Swaps on a nanobody against a LysR family transcriptional regulator

The target is a LysR family transcriptional regulator from Pseudomonadota, possibly a single domain of it.

Target sequence, numbered from its first residue: MFDPRLLRAFVTIFESGSFTAAADKLHLTQSTISQQLARLEESVGHSLIDRTARPLQLTASGEYLIGYAQRILTLQQEAEAVLKDPAGSIPIP

Starting nanobody, also numbered straight through from its first residue: QVQLVESGGGLVQAGGSLRLSCAASERTLRYFNIGWFRQAPGKEREFVAAIRAFDDSTDYADSVKGRFTISRDNNKNTISLQMNSLKPEDTAVYYCAAGAYVNRNLKTLEYLHWGQGTQVTVSS

Every structure here, and every change in binding, is a computed prediction and not a laboratory measurement.

Q: Is this binder improved by p.Tyr31Arg + p.Tyr101Trp, one swap in CDR1 and one in CDR3?

A: It appears not; predicted binding worsens. In the starting design, the binder's Tyr31 lies against the target's Phe14 and Ile66 and hydrogen-bonds to Glu63, while its backbone bonds to Gln70. Tyr101 packs on the target's Gln70 and Arg71, with a backbone hydrogen bond to Glu15. The variant's pose is too uncertain to show what replaces these contacts. Arginine may suit the greasy Phe14 and Ile66 less well than an aromatic ring, but the two swaps come together and neither can be blamed alone. The starting design remains the working design.

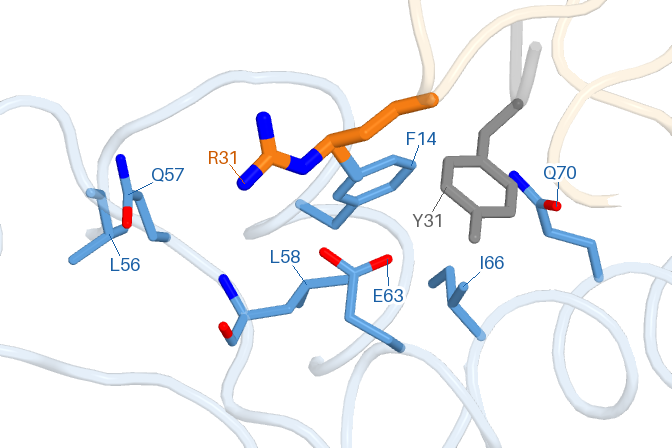
p.Tyr31Arg near the target's Phe14, Glu63, Ile66 and Gln70, with the old side chain in gray, the new one in orange and the target in blue. These views use one predicted model apiece and draw its polar contacts as dashes; the description keeps to bonds found in a majority of the models.

Q: Does p.Arg27Phe + p.Tyr101Phe make this nanobody a weaker binder of the target?

A: Yes, weaker, by prediction. Arg27, in CDR1, uses its side chain to hydrogen-bond to the target's backbone at Phe14 and Leu56, and it also rests on Phe14. Phenylalanine cannot make those side-chain hydrogen bonds. At 101, the swap keeps the ring and removes only the hydroxyl. No reliable pose is available for the pair, so their separate shares stay unknown. The working design is unchanged.

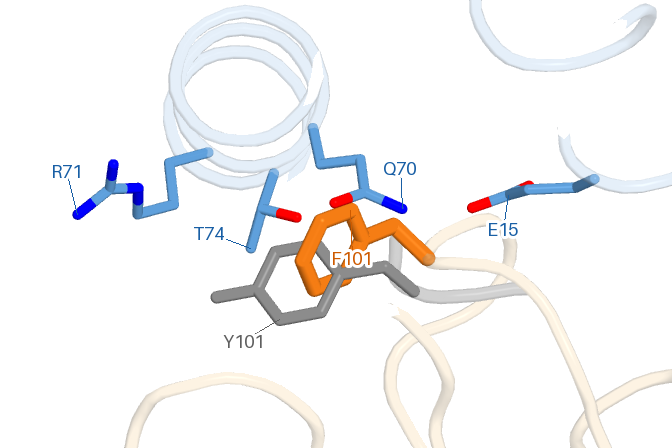
p.Tyr101Phe, laid onto the earlier design's pose, beside the target's Glu15, Gln70, Arg71 and Thr74.

Q: Does the binder bind the target better with p.Glu26Ala + p.Tyr101Met?

A: No, worse, according to the model. Glu26, in CDR1, is only lightly in touch with the target's Pro55, so it has little contact to lose. Tyr101 has much more, on Glu15, Gln70 and Arg71. Methionine is greasy and flexible but lacks the aromatic ring, which may matter here. That remains a suspicion, since the swaps are joined and the new contacts cannot be read with confidence. The working design stays as it was.

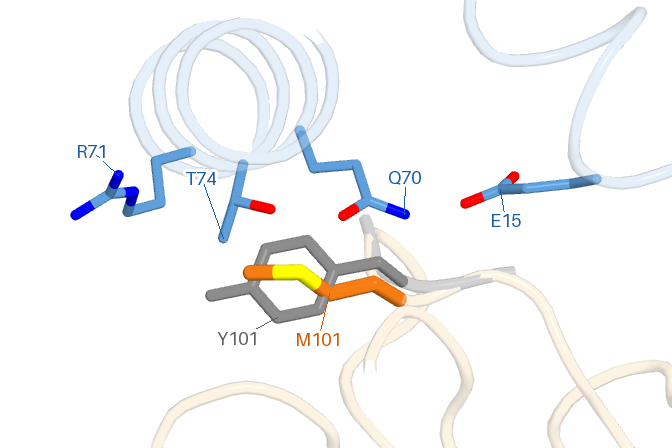
p.Tyr101Met beside the target's Glu15, Gln70, Arg71 and Thr74.

Q: True or false: p.Tyr101Arg, with nothing else altered, would cost the binder some of its binding to the target?

A: True; some binding is lost in the prediction. This step isolates position 101. The tyrosine it removes packs on the target's Gln70 and Arg71, and the arginine that arrives has no dependable modelled contacts. One likely reason is charge: a positive side chain is placed near the target's own positive Arg71. The working design keeps Tyr101.

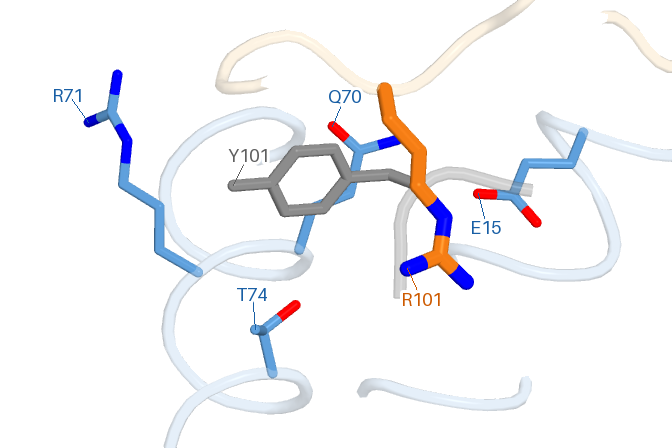
p.Tyr101Arg beside the target's Glu15, Gln70, Arg71 and Thr74.

Q: Would p.Arg27Val + p.Asn103Tyr disrupt binding to the target?

A: Yes, the model expects binding to be disrupted. Valine at 27, in CDR1, cannot replace the arginine's side-chain hydrogen bonds to the target's backbone at Phe14 and Leu56. Asn103, in CDR3, merely grazes the target's Gln77, so a bulky tyrosine there is a larger change than the old contact suggests. The pose is unsure and the swaps are paired, so the loss cannot be divided between them. Neither is carried forward.

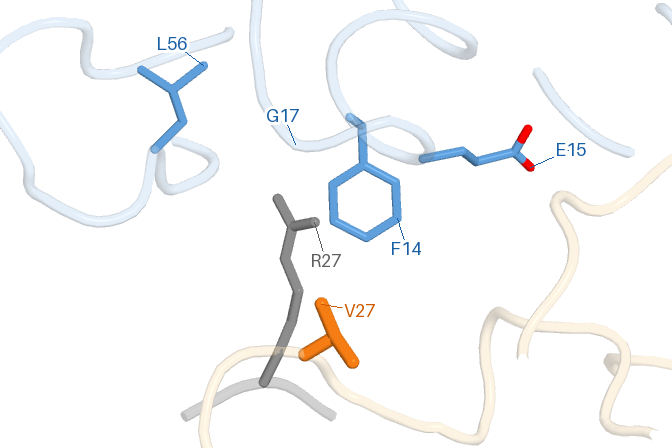
p.Arg27Val, laid onto the earlier design's pose, near the target's Phe14, Glu15, Gly17 and Leu56.

Q: Is this binder improved by p.Asn103Gln alone, a CDR3 swap that lengthens the side chain and keeps its amide?

A: It appears so, and by a large predicted margin. Yet Gln103 makes no lasting contact with the target. Nearby, the binder's Val102 now packs on the target's Thr74, while the binder's Glu110 gives up its salt bridge with the target's Lys25. These changes do not account for so large a gain, and the cause is best left open. The working design now carries Gln103.

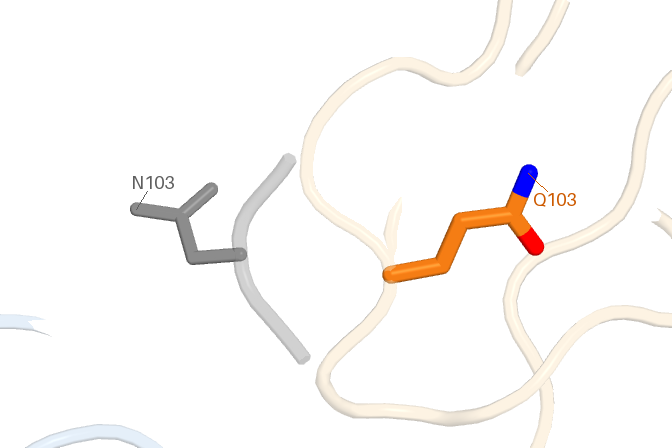
p.Asn103Gln, with the old binder laid onto the new pose and no target residue close enough to be drawn.

Q: Does p.Arg27Glu + p.Tyr31His, both in CDR1, make this nanobody a weaker binder of the target?

A: No, a stronger one, by prediction. Glu27 gives up the arginine's hydrogen bonds to the target's backbone and finds no steady partner. His31 still packs on the target's Phe14 and Ile66, and exchanges the tyrosine's bond to Glu63 for packing and a side-chain hydrogen bond at Gln70. Its backbone bond to Gln70 remains. Elsewhere, the binder's Phe54 reaches the target's Thr74 and Leu75, while His113 leaves Ser16. Histidine, both aromatic and polar, plausibly suits this mixed patch, though the pair shares the credit. Both swaps join the working design.

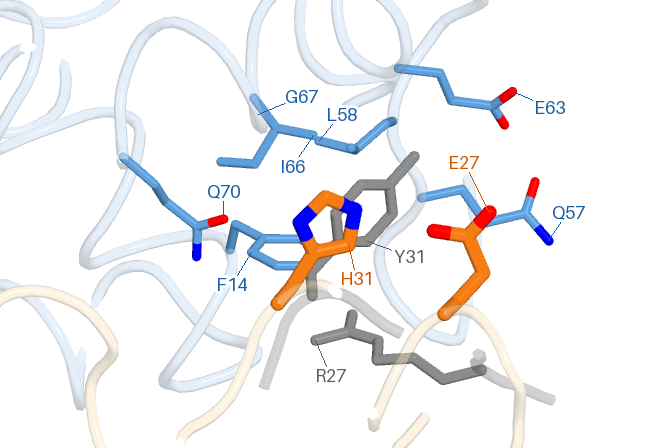
p.Tyr31His and p.Arg27Glu near the target's Phe14, Leu56 to Leu58 region, Glu63, Ile66 and Gln70.

Q: Does the binder bind the target better with p.Tyr101Gln + p.Arg104Asn, both in CDR3?

A: No, far worse in the prediction. Tyr101 still holds its place on the target's Gln70 and Arg71, and Arg104 lies along Gln77 and Ala81. Both replacements are smaller and offer less surface for packing, a probable handicap. With no firm pose and two swaps at once, the blame cannot be assigned. The working design keeps Tyr101 and Arg104.

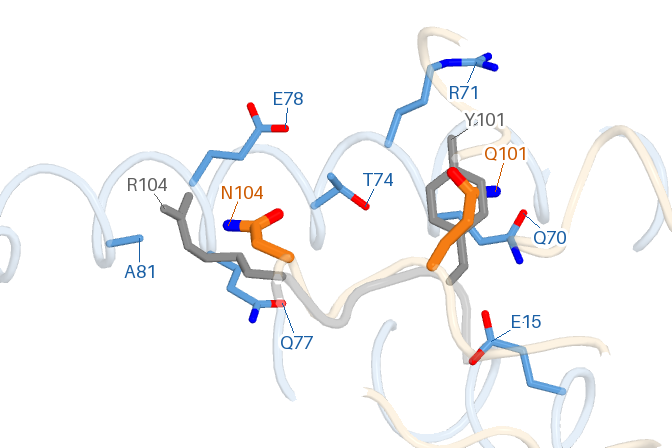
p.Tyr101Gln and p.Arg104Asn beside the target's Glu15, Gln70, Arg71, Gln77 and Ala81.

Q: True or false: p.His31Asp would cost the binder some of its binding to the target?

A: True; much of the predicted binding is lost. This single swap removes a CDR1 histidine that packs on the target's Phe14, Ile66 and Gln70 and hydrogen-bonds to Gln70. Aspartate is smaller, has no ring and brings a negative charge close to the greasy Phe14 and Ile66, which probably tells against it. Its own contacts are not confidently modelled. His31 stays.

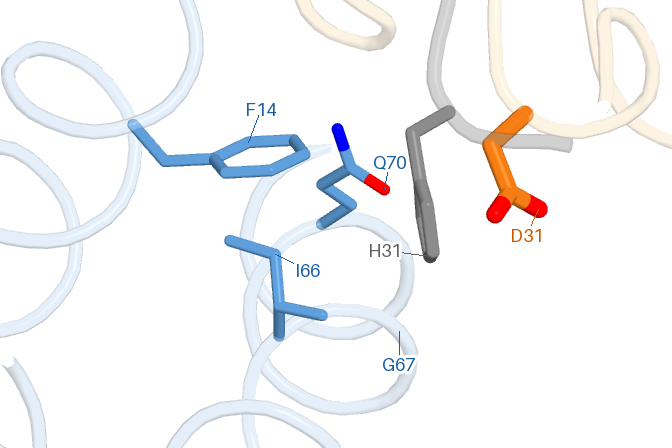
p.His31Asp, laid onto the earlier design's pose, near the target's Phe14, Ile66, Gly67 and Gln70.

Q: Would p.His31Val + p.Tyr101Glu disrupt binding to the target?

A: Yes, severely, the model suggests. Valine is greasy enough for the target's Phe14 and Ile66, but it cannot make histidine's side-chain hydrogen bond to Gln70. Glutamate at 101, in CDR3, puts a negative charge near the target's Glu15 as well as its Arg71. The pose is not settled, and either swap, or both, could be responsible. The working design is unchanged.

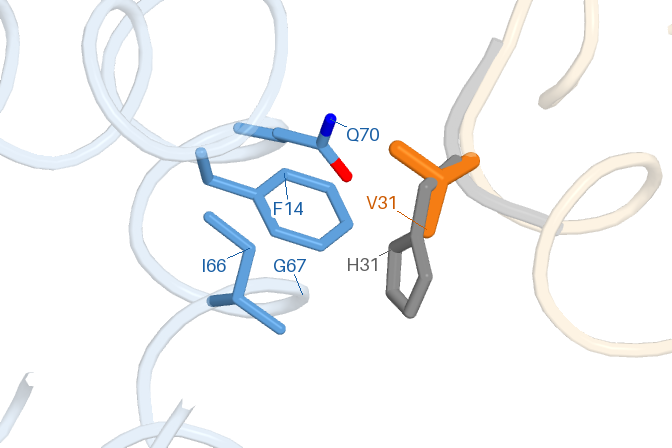
p.His31Val, laid onto the earlier design's pose, near the target's Phe14, Ile66, Gly67 and Gln70.

Q: Is this binder improved by p.Phe54Leu, a single swap in CDR2?

A: It appears not; predicted binding worsens. Phe54 packs on the target's Arg71, Thr74 and Leu75, whereas Leu54 keeps only Arg71. The new side chain is still greasy but smaller and without a ring, so it probably covers less of the helix. Phe54 remains in the working design.

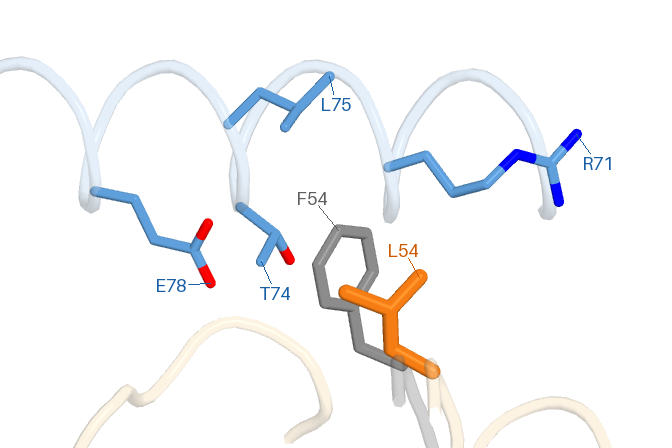
p.Phe54Leu beside the target's Arg71, Thr74, Leu75 and Glu78.

Q: Does p.Leu112Gln make this nanobody a weaker binder of the target?

A: Yes, far weaker, by prediction. Leu112, in CDR3, packs on the target's Glu15 and Lys25. Glutamine is similar in size but polar, so the likely cost is the loss of a greasy side chain from a packed spot. No secure pose shows where Gln112 goes. The working design keeps Leu112.

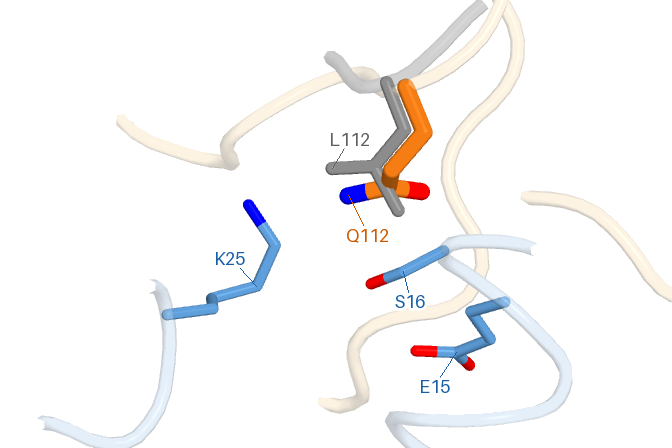
p.Leu112Gln, laid onto the earlier design's pose, near the target's Glu15, Ser16 and Lys25.

Q: Does the binder bind the target better with p.Phe32Tyr + p.Phe54Tyr, which add a hydroxyl in CDR1 and another in CDR2?

A: No, far worse, the model predicts. On paper there are gains: Tyr32 keeps its packing on the target's Phe14 and Glu15 and adds a hydrogen bond to Phe14's backbone, Tyr54 bonds to Gln70, and the binder's Arg30 forms a salt bridge with Glu63. But Tyr54 trades Arg71, Thr74 and Leu75 for Gly67, His31 loses its side-chain bond and packing at Gln70, and Arg104 leaves Gln77. New polar bonds may not repay that lost packing. The swaps are not separated, and both phenylalanines stay.

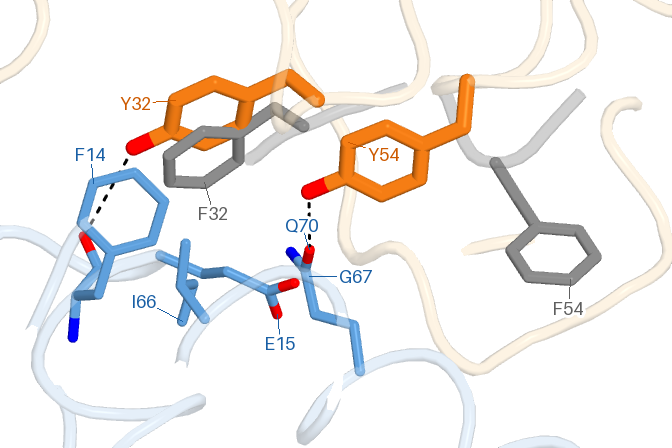
p.Phe54Tyr and p.Phe32Tyr, with the old binder laid onto the new pose, near the target's Phe14, Glu15, Gly67 and Gln70.

Q: True or false: p.Phe32Ile would cost the binder some of its binding to the target?

A: True; the predicted loss is large. Phe32, in CDR1, packs on the target's Phe14 and Glu15. Isoleucine is greasy too, so the missing aromatic ring is the natural suspect, although the variant's contacts are not modelled with confidence. The working design keeps Phe32.

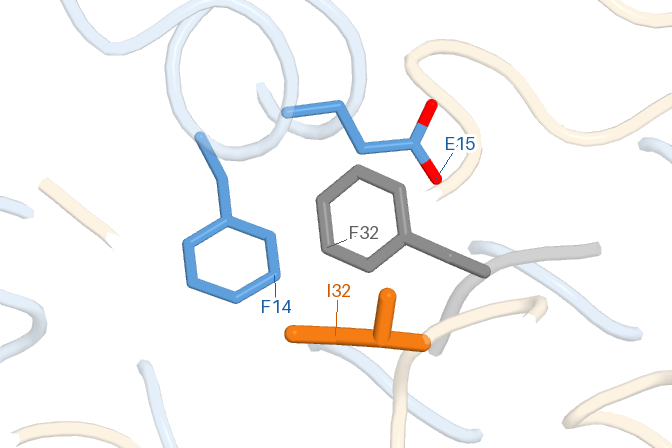
p.Phe32Ile beside the target's Phe14 and Glu15.

Q: Would p.Phe54Tyr + p.Tyr101Leu disrupt binding to the target?

A: Yes, heavily, by prediction. The whole pose shifts. Leu101 packs on the target's Val11, Phe14, Glu15, Ile66 and Gln70, with backbone hydrogen bonds to Glu15 and Gln70, but leaves Arg71. Tyr54 is left with Gly67 alone. His31 moves from Gln70 to Glu63, and Arg30 gains a salt bridge with Glu63. Leucine's busy new surroundings do not rescue the design, and the contacts do not say which swap does the harm. Neither is kept.

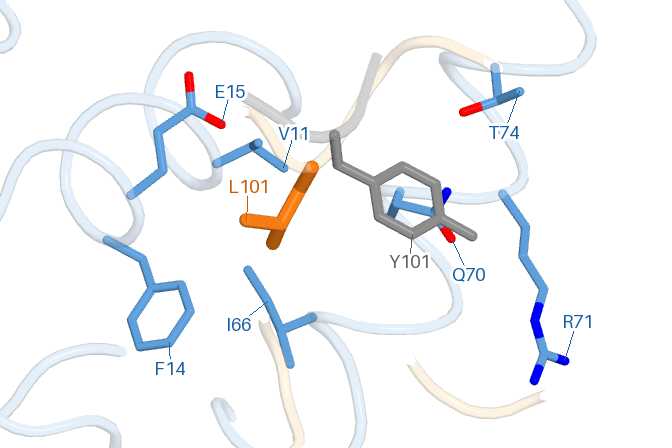
p.Tyr101Leu near the target's Val11, Phe14, Glu15, Ile66, Gln70 and Arg71.

Q: Is this binder improved by p.Ala100Ser + p.Val102Leu, both in CDR3?

A: It appears so, in the prediction. Ala100 just skims the target's Glu15, while Ser100 hydrogen-bonds to it. Val102 packs on Leu73, and the larger Leu102 covers Gln77 as well, keeping its backbone bond to Gln77. Arg104 loses its packing on Gln77. A small polar group facing Glu15 and a bigger greasy one over Leu73 are both plausible helps, but they are not tested apart. Both swaps enter the working design.

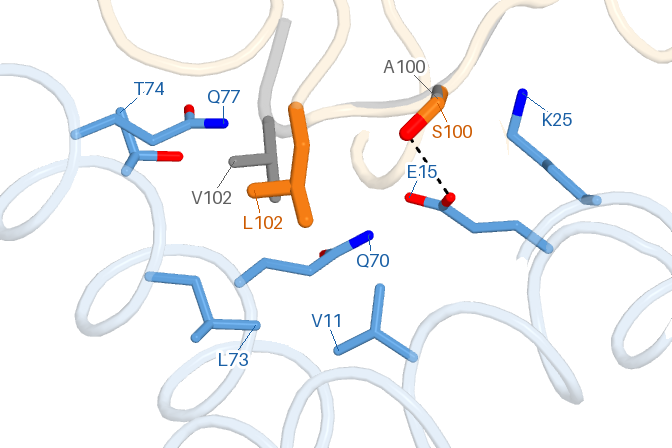
p.Val102Leu and p.Ala100Ser near the target's Glu15, Leu73, Thr74 and Gln77.

That working design is the overall best. It carries p.Arg27Glu, p.Tyr31His, p.Ala100Ser, p.Val102Leu and p.Asn103Gln, and is predicted to bind far better than the start.

Final nanobody: QVQLVESGGGLVQAGGSLRLSCAASEETLRHFNIGWFRQAPGKEREFVAAIRAFDDSTDYADSVKGRFTISRDNNKNTISLQMNSLKPEDTAVYYCAAGSYLQRNLKTLEYLHWGQGTQVTVSS

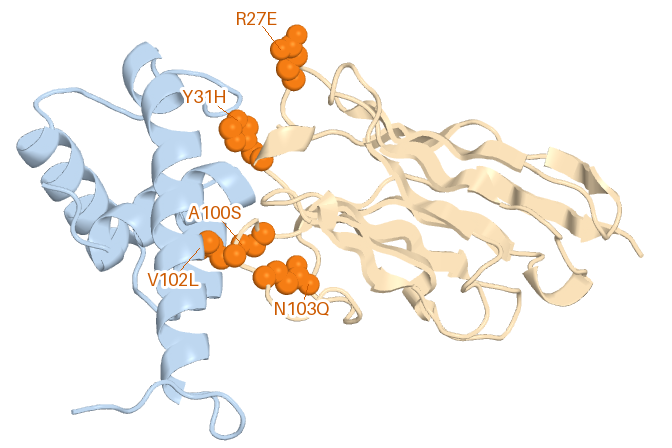
The whole final complex, with the target in pale blue, the binder in pale orange and the side chains that differ from the start as orange spheres.

So what does this target want from a binder? The predictions favor aromatic side chains at three places: Phe32 against the target's Phe14 and Glu15, Phe54 across Arg71, Thr74 and Leu75, and Tyr101 on Gln70, Arg71 and Thr74. Isoleucine at 32, leucine at 54 and arginine at 101 each lose out alone. Other replacements at 101 also fare worse, but always with a partner swap, as does tyrosine at 54.

Position 31 favors a side chain that can both pack on Phe14 and bond to Gln70. Histidine does this, though it arrives with Glu27; aspartate, tested alone, is strongly disfavored. Position 112 wants a greasy leucine by Glu15 and Lys25, not a polar glutamine. Ser100 and Leu102 look useful as a pair, facing Glu15 and covering Leu73 and Gln77.

Two cautions remain. Gln103 helps greatly in the prediction without touching the target steadily, so contacts alone do not tell the whole story. And added hydrogen bonds or salt bridges are no guarantee of a better design when the packing around Phe54 and His31 is disturbed.